Tuning a minibinder against an SRPBCC domain protein

The target is an SRPBCC domain-containing protein from Timonella senegalensis, possibly a single domain of it: MSRTDTATRIVPAEAPQAFAALTSKDALETWLPPTGMTGKIEDFDASVGGGYRMTLTLDDESLATGKTNATQDVVNVKYLEIVENEKIVQGGSFETEDPSFADGMTMTWTLEPTRRGTQVTVRADNVPDAIDQEDHITGLNSSLDNLARYLGE

The starting design is a minibinder of 92 residues: MSLKELKKEFIELLKRFREELKKHGKSFNLAVFPGFSGVSEAMLYIFMLRYMLKMLEEIPDSPEVRELRKKLEELLKKFEEYEEEQEKKEKQ

The predicted pose of the binder on its target:
Amino acid sequence: MSRTDTATRIVPAEAPQAFAALTSKDALETWLPPTGMTGKIEDFDASVGGGYRMTLTLDDESLATGKTNATQDVVNVKYLEIVENEKIVQGGSFETEDPSFADGMTMTWTLEPTRRGTQVTVRADNVPDAIDQEDHITGLNSSLDNLARYLGE
Amino acid sequence: MSLKELKKEFIELLKRFREELKKHGKSFNLAVFPGFSGVSEAMLYIFMLRYMLKMLEEIPDSPEVRELRKKLEELLKKFEEYEEEQEKKEKQ
């Protein structure tokens, strides 16, 4: 049985602004990386069949002594479906030799206008069992909170 | 114990963890898709440690794996205690 994890929140922006935050290189580099990490996007193409490659780095230089790659990983995101201002479907993969890891996982973002802003729902399908569900839902909610903070500036 | 000291322990254990996974044709990525962008830094490490511990359940048991699991569990507890202390300070 495939696992689905979902979170939803009203963000203080109109749907086009929320949509732009999901399809803009600078926005994604700003709001998406976790506290304590820096994200850099390469090969950015926000169209169906395109995507981006984000390198995530742990931020403490004292941690980089010894091995340079120990603190840095890459995620590849692909835009599978785009309905302007309404819906974005993304596939993601980690650069890994384990083919069962994150394979087939998708993220669906839906944007519904409301009187107080935009209701943003993120649904992750085919979530790996090794990712704790409570932790992942906490992460999805925290990402929506950060998106809301980014948009409310 | 400082967050910087805890992060150093994490990096040393992460190196050992990746070596153990590689013996079994597996790898680990620090990124969770999407990122955990709104959580505290300590919570990020807590989630990563729980994920690492869960992945260890999928590889064959050995003295090396048992020792690594114990060390990861000890570090997880230290991060949890650190996070609890930070939450108390925020409520003051």

Every structure and outcome here comes from computation, and nothing has been measured.

The binder meets the site with two helices and the loop between them. Its first helix lies against target Asp60, Leu63, Ala70 and Thr71. The loop crosses a largely hydrophobic surface that includes target Met37, Leu58, Val75 and Phe94, then follows the target helix bearing His136, Gly139 and Ser143. The binder's second helix runs from target Pro34 toward Ala130 and Ile131, which sit among the acidic Asp129, Asp132 and Asp135.

Each mutant is made from the best design so far, called the reference, and is compared with it.

1. A31R puts a long, charged side chain in the binder's loop, where alanine rests against target Val75 and Phe94. The predicted effect is strongly negative. The arginine touches target Phe94 and Met105, but the binder shifts, and its Gly35 and Phe36 lose contacts with target Ser143 and His136. This hydrophobic spot probably cannot take so much bulk and charge.

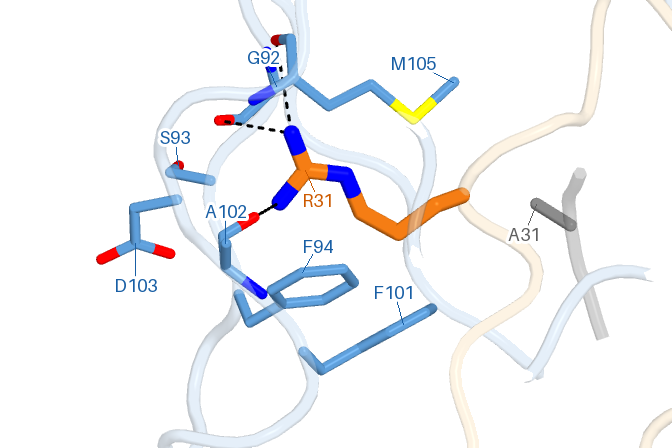
A31R near target Phe94 and Met105, with the two binders overlaid, the old side chain in gray, the new one in orange and target residues in blue. Each close-up shows one of several predicted models, with close polar atoms joined by dashes; some don't hold up in repeat predictions, and the text doesn't count them.

2. E58Q removes the charge from a glutamate in the binder's second helix that has no lasting contact with the target. Here too the predicted effect is strongly negative. The mutant cannot be placed reliably on the target, so there are no contacts to explain why such a modest change costs so much.

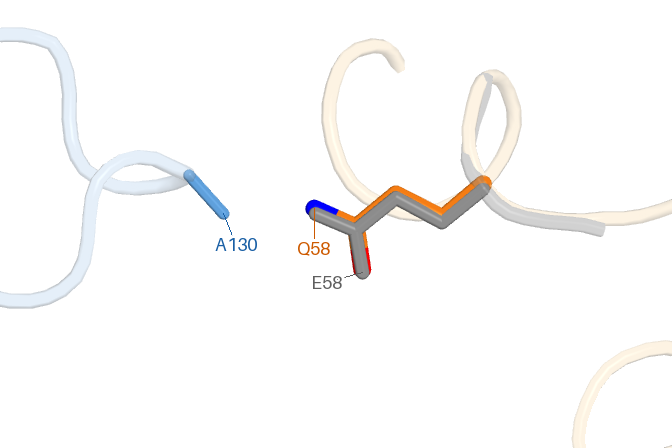
E58Q near target Ala130, with the mutant superimposed on the reference pose.

3. E58K gives that same unengaged position a positive charge. The predicted effect is positive, and this mutant becomes the reference. Lys58 forms a salt bridge with target Asp129, which appears to outweigh the loss of one between binder Lys7 and target Asp60. Given the glutamine result, the benefit likely comes from the new charge pair and not simply from removing an acid.

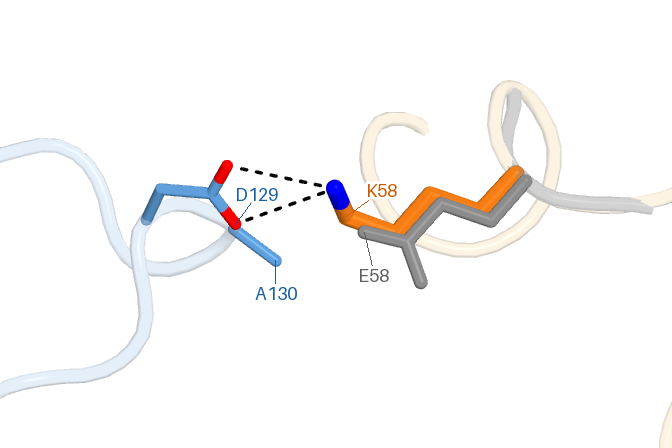
E58K beside target Asp129 and Ala130.

4. S37A takes the hydroxyl off a binder loop serine that touches target Leu32 and hydrogen-bonds to Ser143 and the backbone of Trp31. The predicted effect is neutral, so the reference stays. Alanine lies against target Leu32 and Asn146 and keeps a backbone hydrogen bond to Ser143, suggesting that the hydroxyl is dispensable.

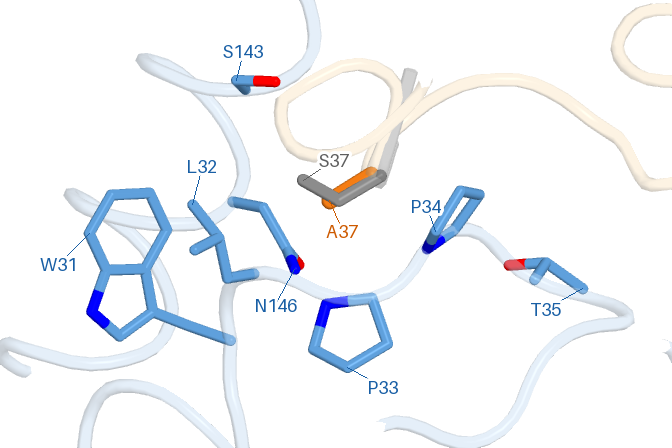
S37A among target Trp31, Leu32, Ser143 and Asn146.

5. E41A shortens a glutamate in the binder's second helix that leans on target Thr35 and Gly36. The prediction is essentially unchanged, and the mutation is not kept. Alanine only grazes Thr35, while binder Phe36 picks up a contact with target Pro34. The glutamate's packing seems either minor or easily replaced.

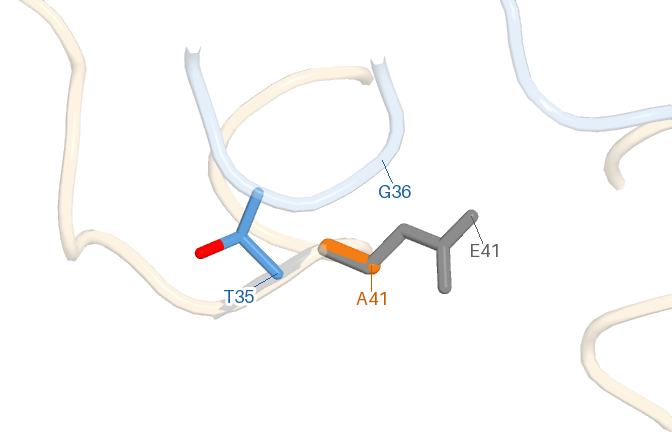
E41A next to target Thr35 and Gly36.

6. F47Y and K54R arrive together in the binder's second helix, where Phe47 touches target Asp135 and Thr138, and Lys54 touches target Ala130. Their predicted effect is positive, and both join the reference. Tyr47 stays against Asp135. Arg54 forms a salt bridge with target Asp132 and hydrogen-bonds to the backbones of Asp129 and Ala130. Arginine's ability to serve several acceptors at once is a plausible reason for the gain, but neither mutation is tested alone.

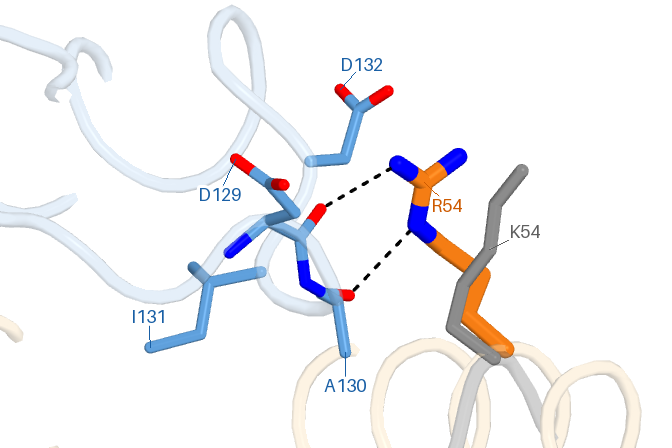
K54R with target Asp129, Ala130, Ile131 and Asp132.

7. F36S replaces an aromatic ring in the binder's loop that lies across target Asp135, His136 and Gly139. The predicted effect is large and negative. Serine keeps the backbone hydrogen bond to target Ser143 but none of the ring's packing. A glycine leaves a hollow on a helix surface, and covering the one at Gly139 may help anchor the loop.

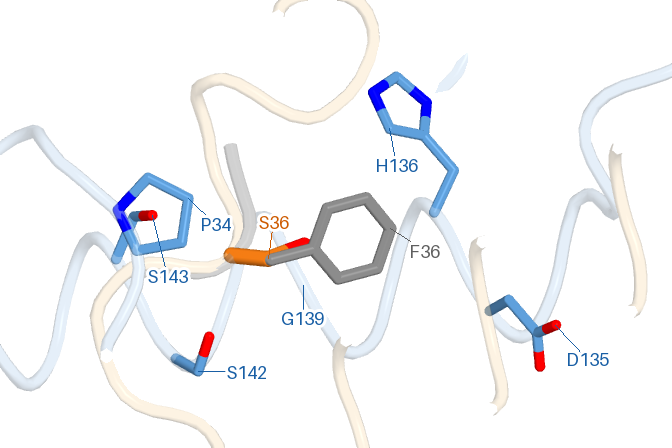
F36S facing target Asp135, His136, Gly139 and Ser143.

8. L30K introduces a charge at a binder loop leucine that nestles among target Met37, Leu58, Thr71, Gln72 and Asp73, with a backbone hydrogen bond to Asp73. This has a strongly negative predicted effect. Lysine makes a salt bridge with Asp73, but the packing disappears, the binder moves, and its Ser27 loses hydrogen bonds to target Thr96 and Asp98. A charge pair is apparently a poor trade for a well-seated hydrophobic side chain.

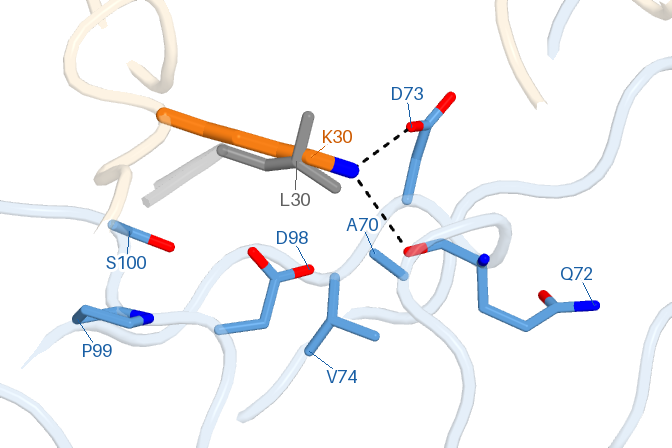
L30K near target Gln72, Asp73 and Asp98, with the two binders overlaid.

9. M55Q places a polar amide in the binder's second helix, where methionine only brushes target Ala130. The predicted effect is negative. Glutamine makes equally faint contact, but the binder's loop changes: Leu30, Val32 and Pro34 lose target Thr71, Ile131 and Leu32, respectively, while Val32 gains target Phe101. Methionine may help support the loop, though its own target contact does not explain the result.

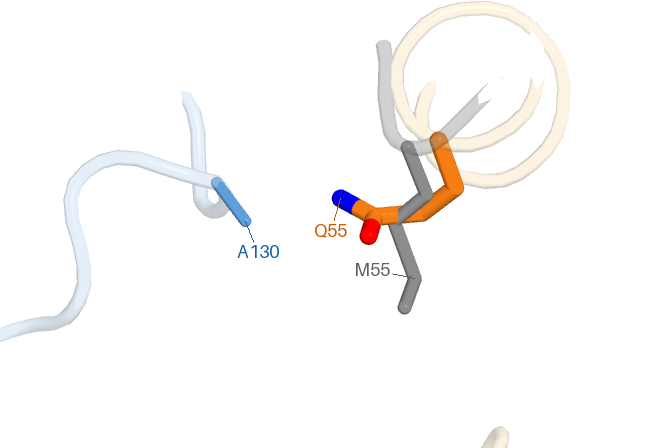
M55Q beside target Ala130.

10. F36L and Y51N replace two binder aromatics: Phe36, which covers target Asp135, His136 and Gly139, and the second helix's Tyr51, which sits on target Ala130 and Ile131. Together they have a strongly negative predicted effect. Leu36 touches target Pro34 instead of the helix, and Asn51 makes only glancing contacts. Lost ring packing is the likely cause, consistent with F36S, although the cost cannot be divided between the two mutations.

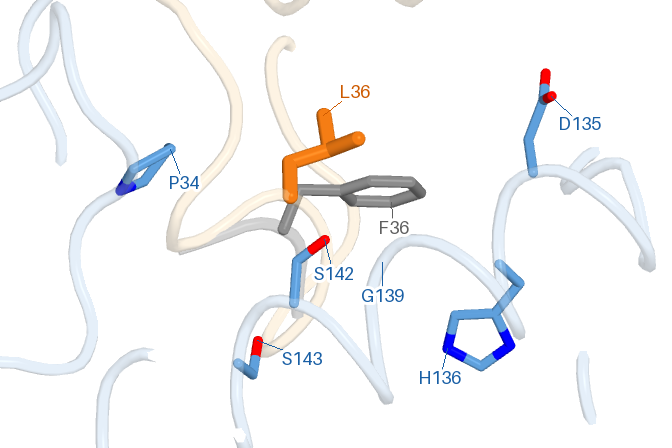
F36L with target Pro34, Asp135, His136 and Gly139.

11. K26L swaps a binder loop lysine, in marginal contact with target Asp98, for a hydrophobic residue. The predicted effect comes out negative. Leucine also just skims Asp98, while binder Ser27 loses its backbone hydrogen bond to that residue and binder Pro34 loses target Leu32 and Leu56. Lysine may suit the acidic neighbor better and help keep the loop in place.

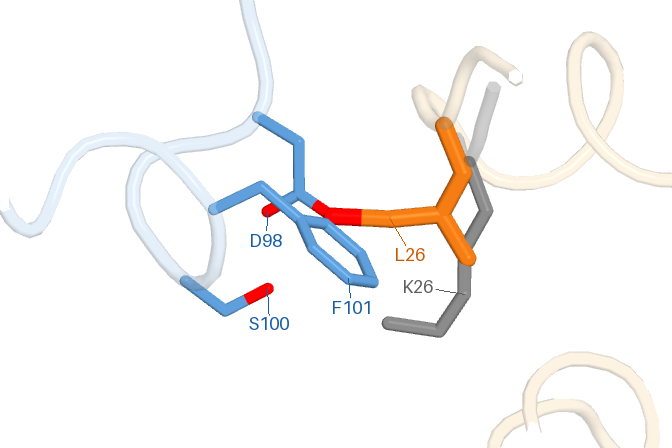
K26L near target Asp98, Ser100 and Phe101.

12. G35F adds a large ring to a binder loop glycine that hydrogen-bonds through its backbone to target Leu140 and Ser143. The predicted effect is neutral, and the reference keeps glycine. Phenylalanine preserves those bonds and reaches target Met105, Met107 and Leu140. There seems to be room for it, but the contacts do not explain why the extra packing brings no gain.

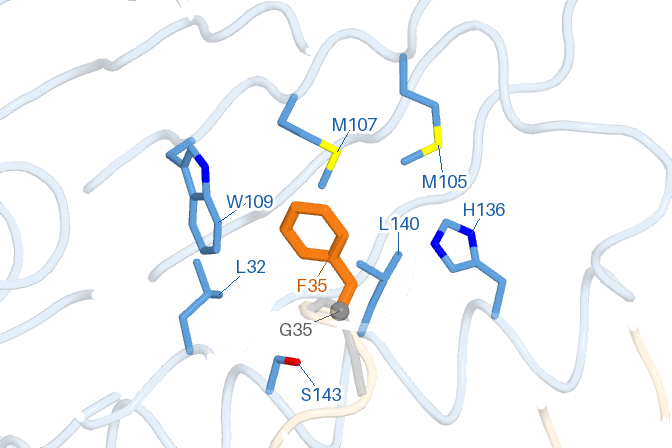
G35F among target Met105, Met107, Leu140 and Ser143.

13. P34M exchanges a binder loop proline, which touches target Leu32 and Leu56, for a longer and more flexible residue. With a positive predicted effect, this mutant becomes the reference. Methionine keeps both partners and also reaches target Met54, probably filling the hydrophobic pocket more fully. Nearby contacts adjust as well: binder Leu30 trades target Thr71 for Leu56, and binder Ser37 moves its hydrogen bond from the backbone of target Trp31 to that of Leu32.

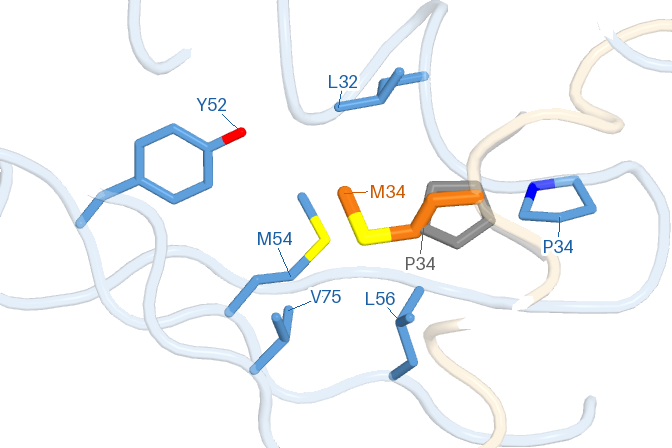
P34M with target Leu32, Met54 and Leu56.

14. N29A and L44F alter the binder's loop and second helix. Asn29 touches target Asp73 and Phe94 and hydrogen-bonds to the backbone of Val74, while Leu44 rests on target Pro34 and Met37. The pair's predicted effect is negative. Ala29 contacts target Phe94 and Phe101 but lacks the hydrogen bond. Phe44 adds target Leu58, and the binder's first helix loses contacts with target Ser62 and Ala70. The missing bond, the bulkier ring or both could be responsible.

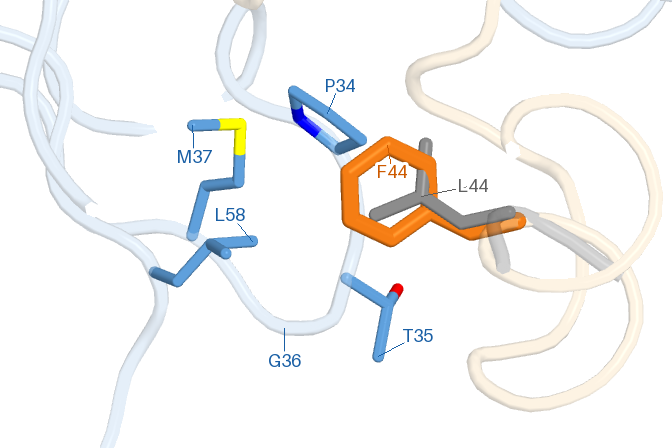
L44F near target Pro34, Met37 and Leu58.

15. R50K changes the basic side chain in the binder's second helix that forms a salt bridge with target Asp135. The predicted effect is neutral, so arginine stays. Lysine makes the same bridge, suggesting that either positive residue serves here.

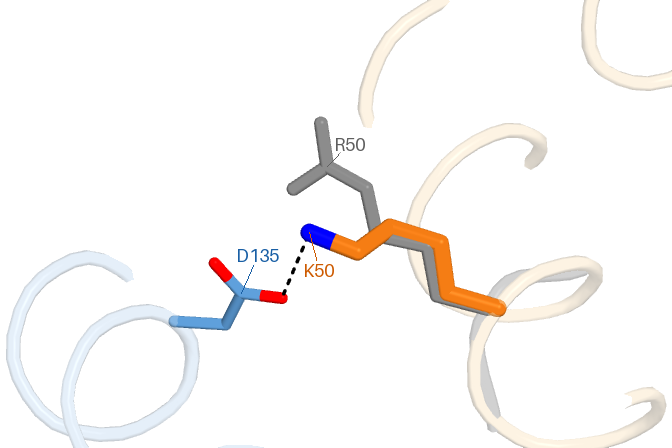
R50K opposite target Asp135.

The best design overall is mutant 13, which carries P34M, F47Y, K54R and E58K. Relative to the start, their combined predicted effect is strongly positive, and the interface is modelled with confidence.

Its sequence is: MSLKELKKEFIELLKRFREELKKHGKSFNLAVFMGFSGVSEAMLYIYMLRYMLRMLEKIPDSPEVRELRKKLEELLKKFEEYEEEQEKKEKQ

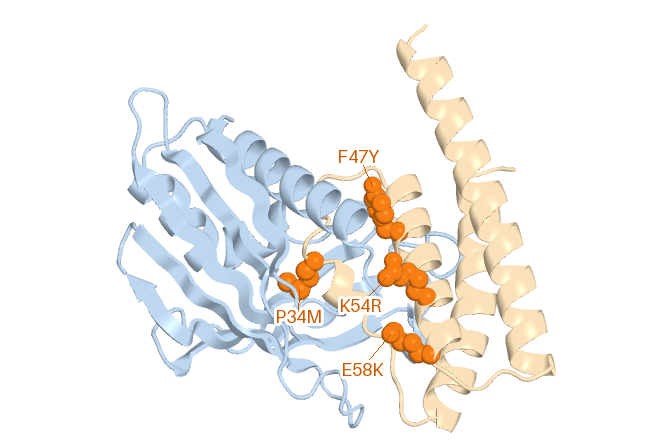
The final complex, with the target in pale blue, the binder in pale orange and the side chains that differ from the start as orange spheres.

So what does this target want? The predictions favor a binder loop with closely fitting hydrophobic side chains: leucine at 30 against target Met37 and Leu58, a small residue at 31 beside target Val75 and Phe94, methionine at 34 reaching target Met54, and phenylalanine at 36 over target His136 and Gly139. Binder positions 35 and 37 hydrogen-bond through their backbones and tolerate the replacements tried, while position 41 accepts alanine.

Along the binder's second helix, the predictions favor positive charges facing the target's aspartates: lysine at 58 for Asp129, arginine or lysine at 50 for Asp135, and arginine at 54 for Asp132, the last tested only alongside Tyr47.

They argue against putting a long, charged residue at binder position 30 or 31, removing the ring at 36, or placing glutamine at 58. Binder Asn29, Leu44 and Tyr51 are reasonable to keep, though the evidence comes only from paired mutations. The predictions also favor keeping binder Lys26 and Met55, which make little contact with the target themselves but may help hold the loop against it.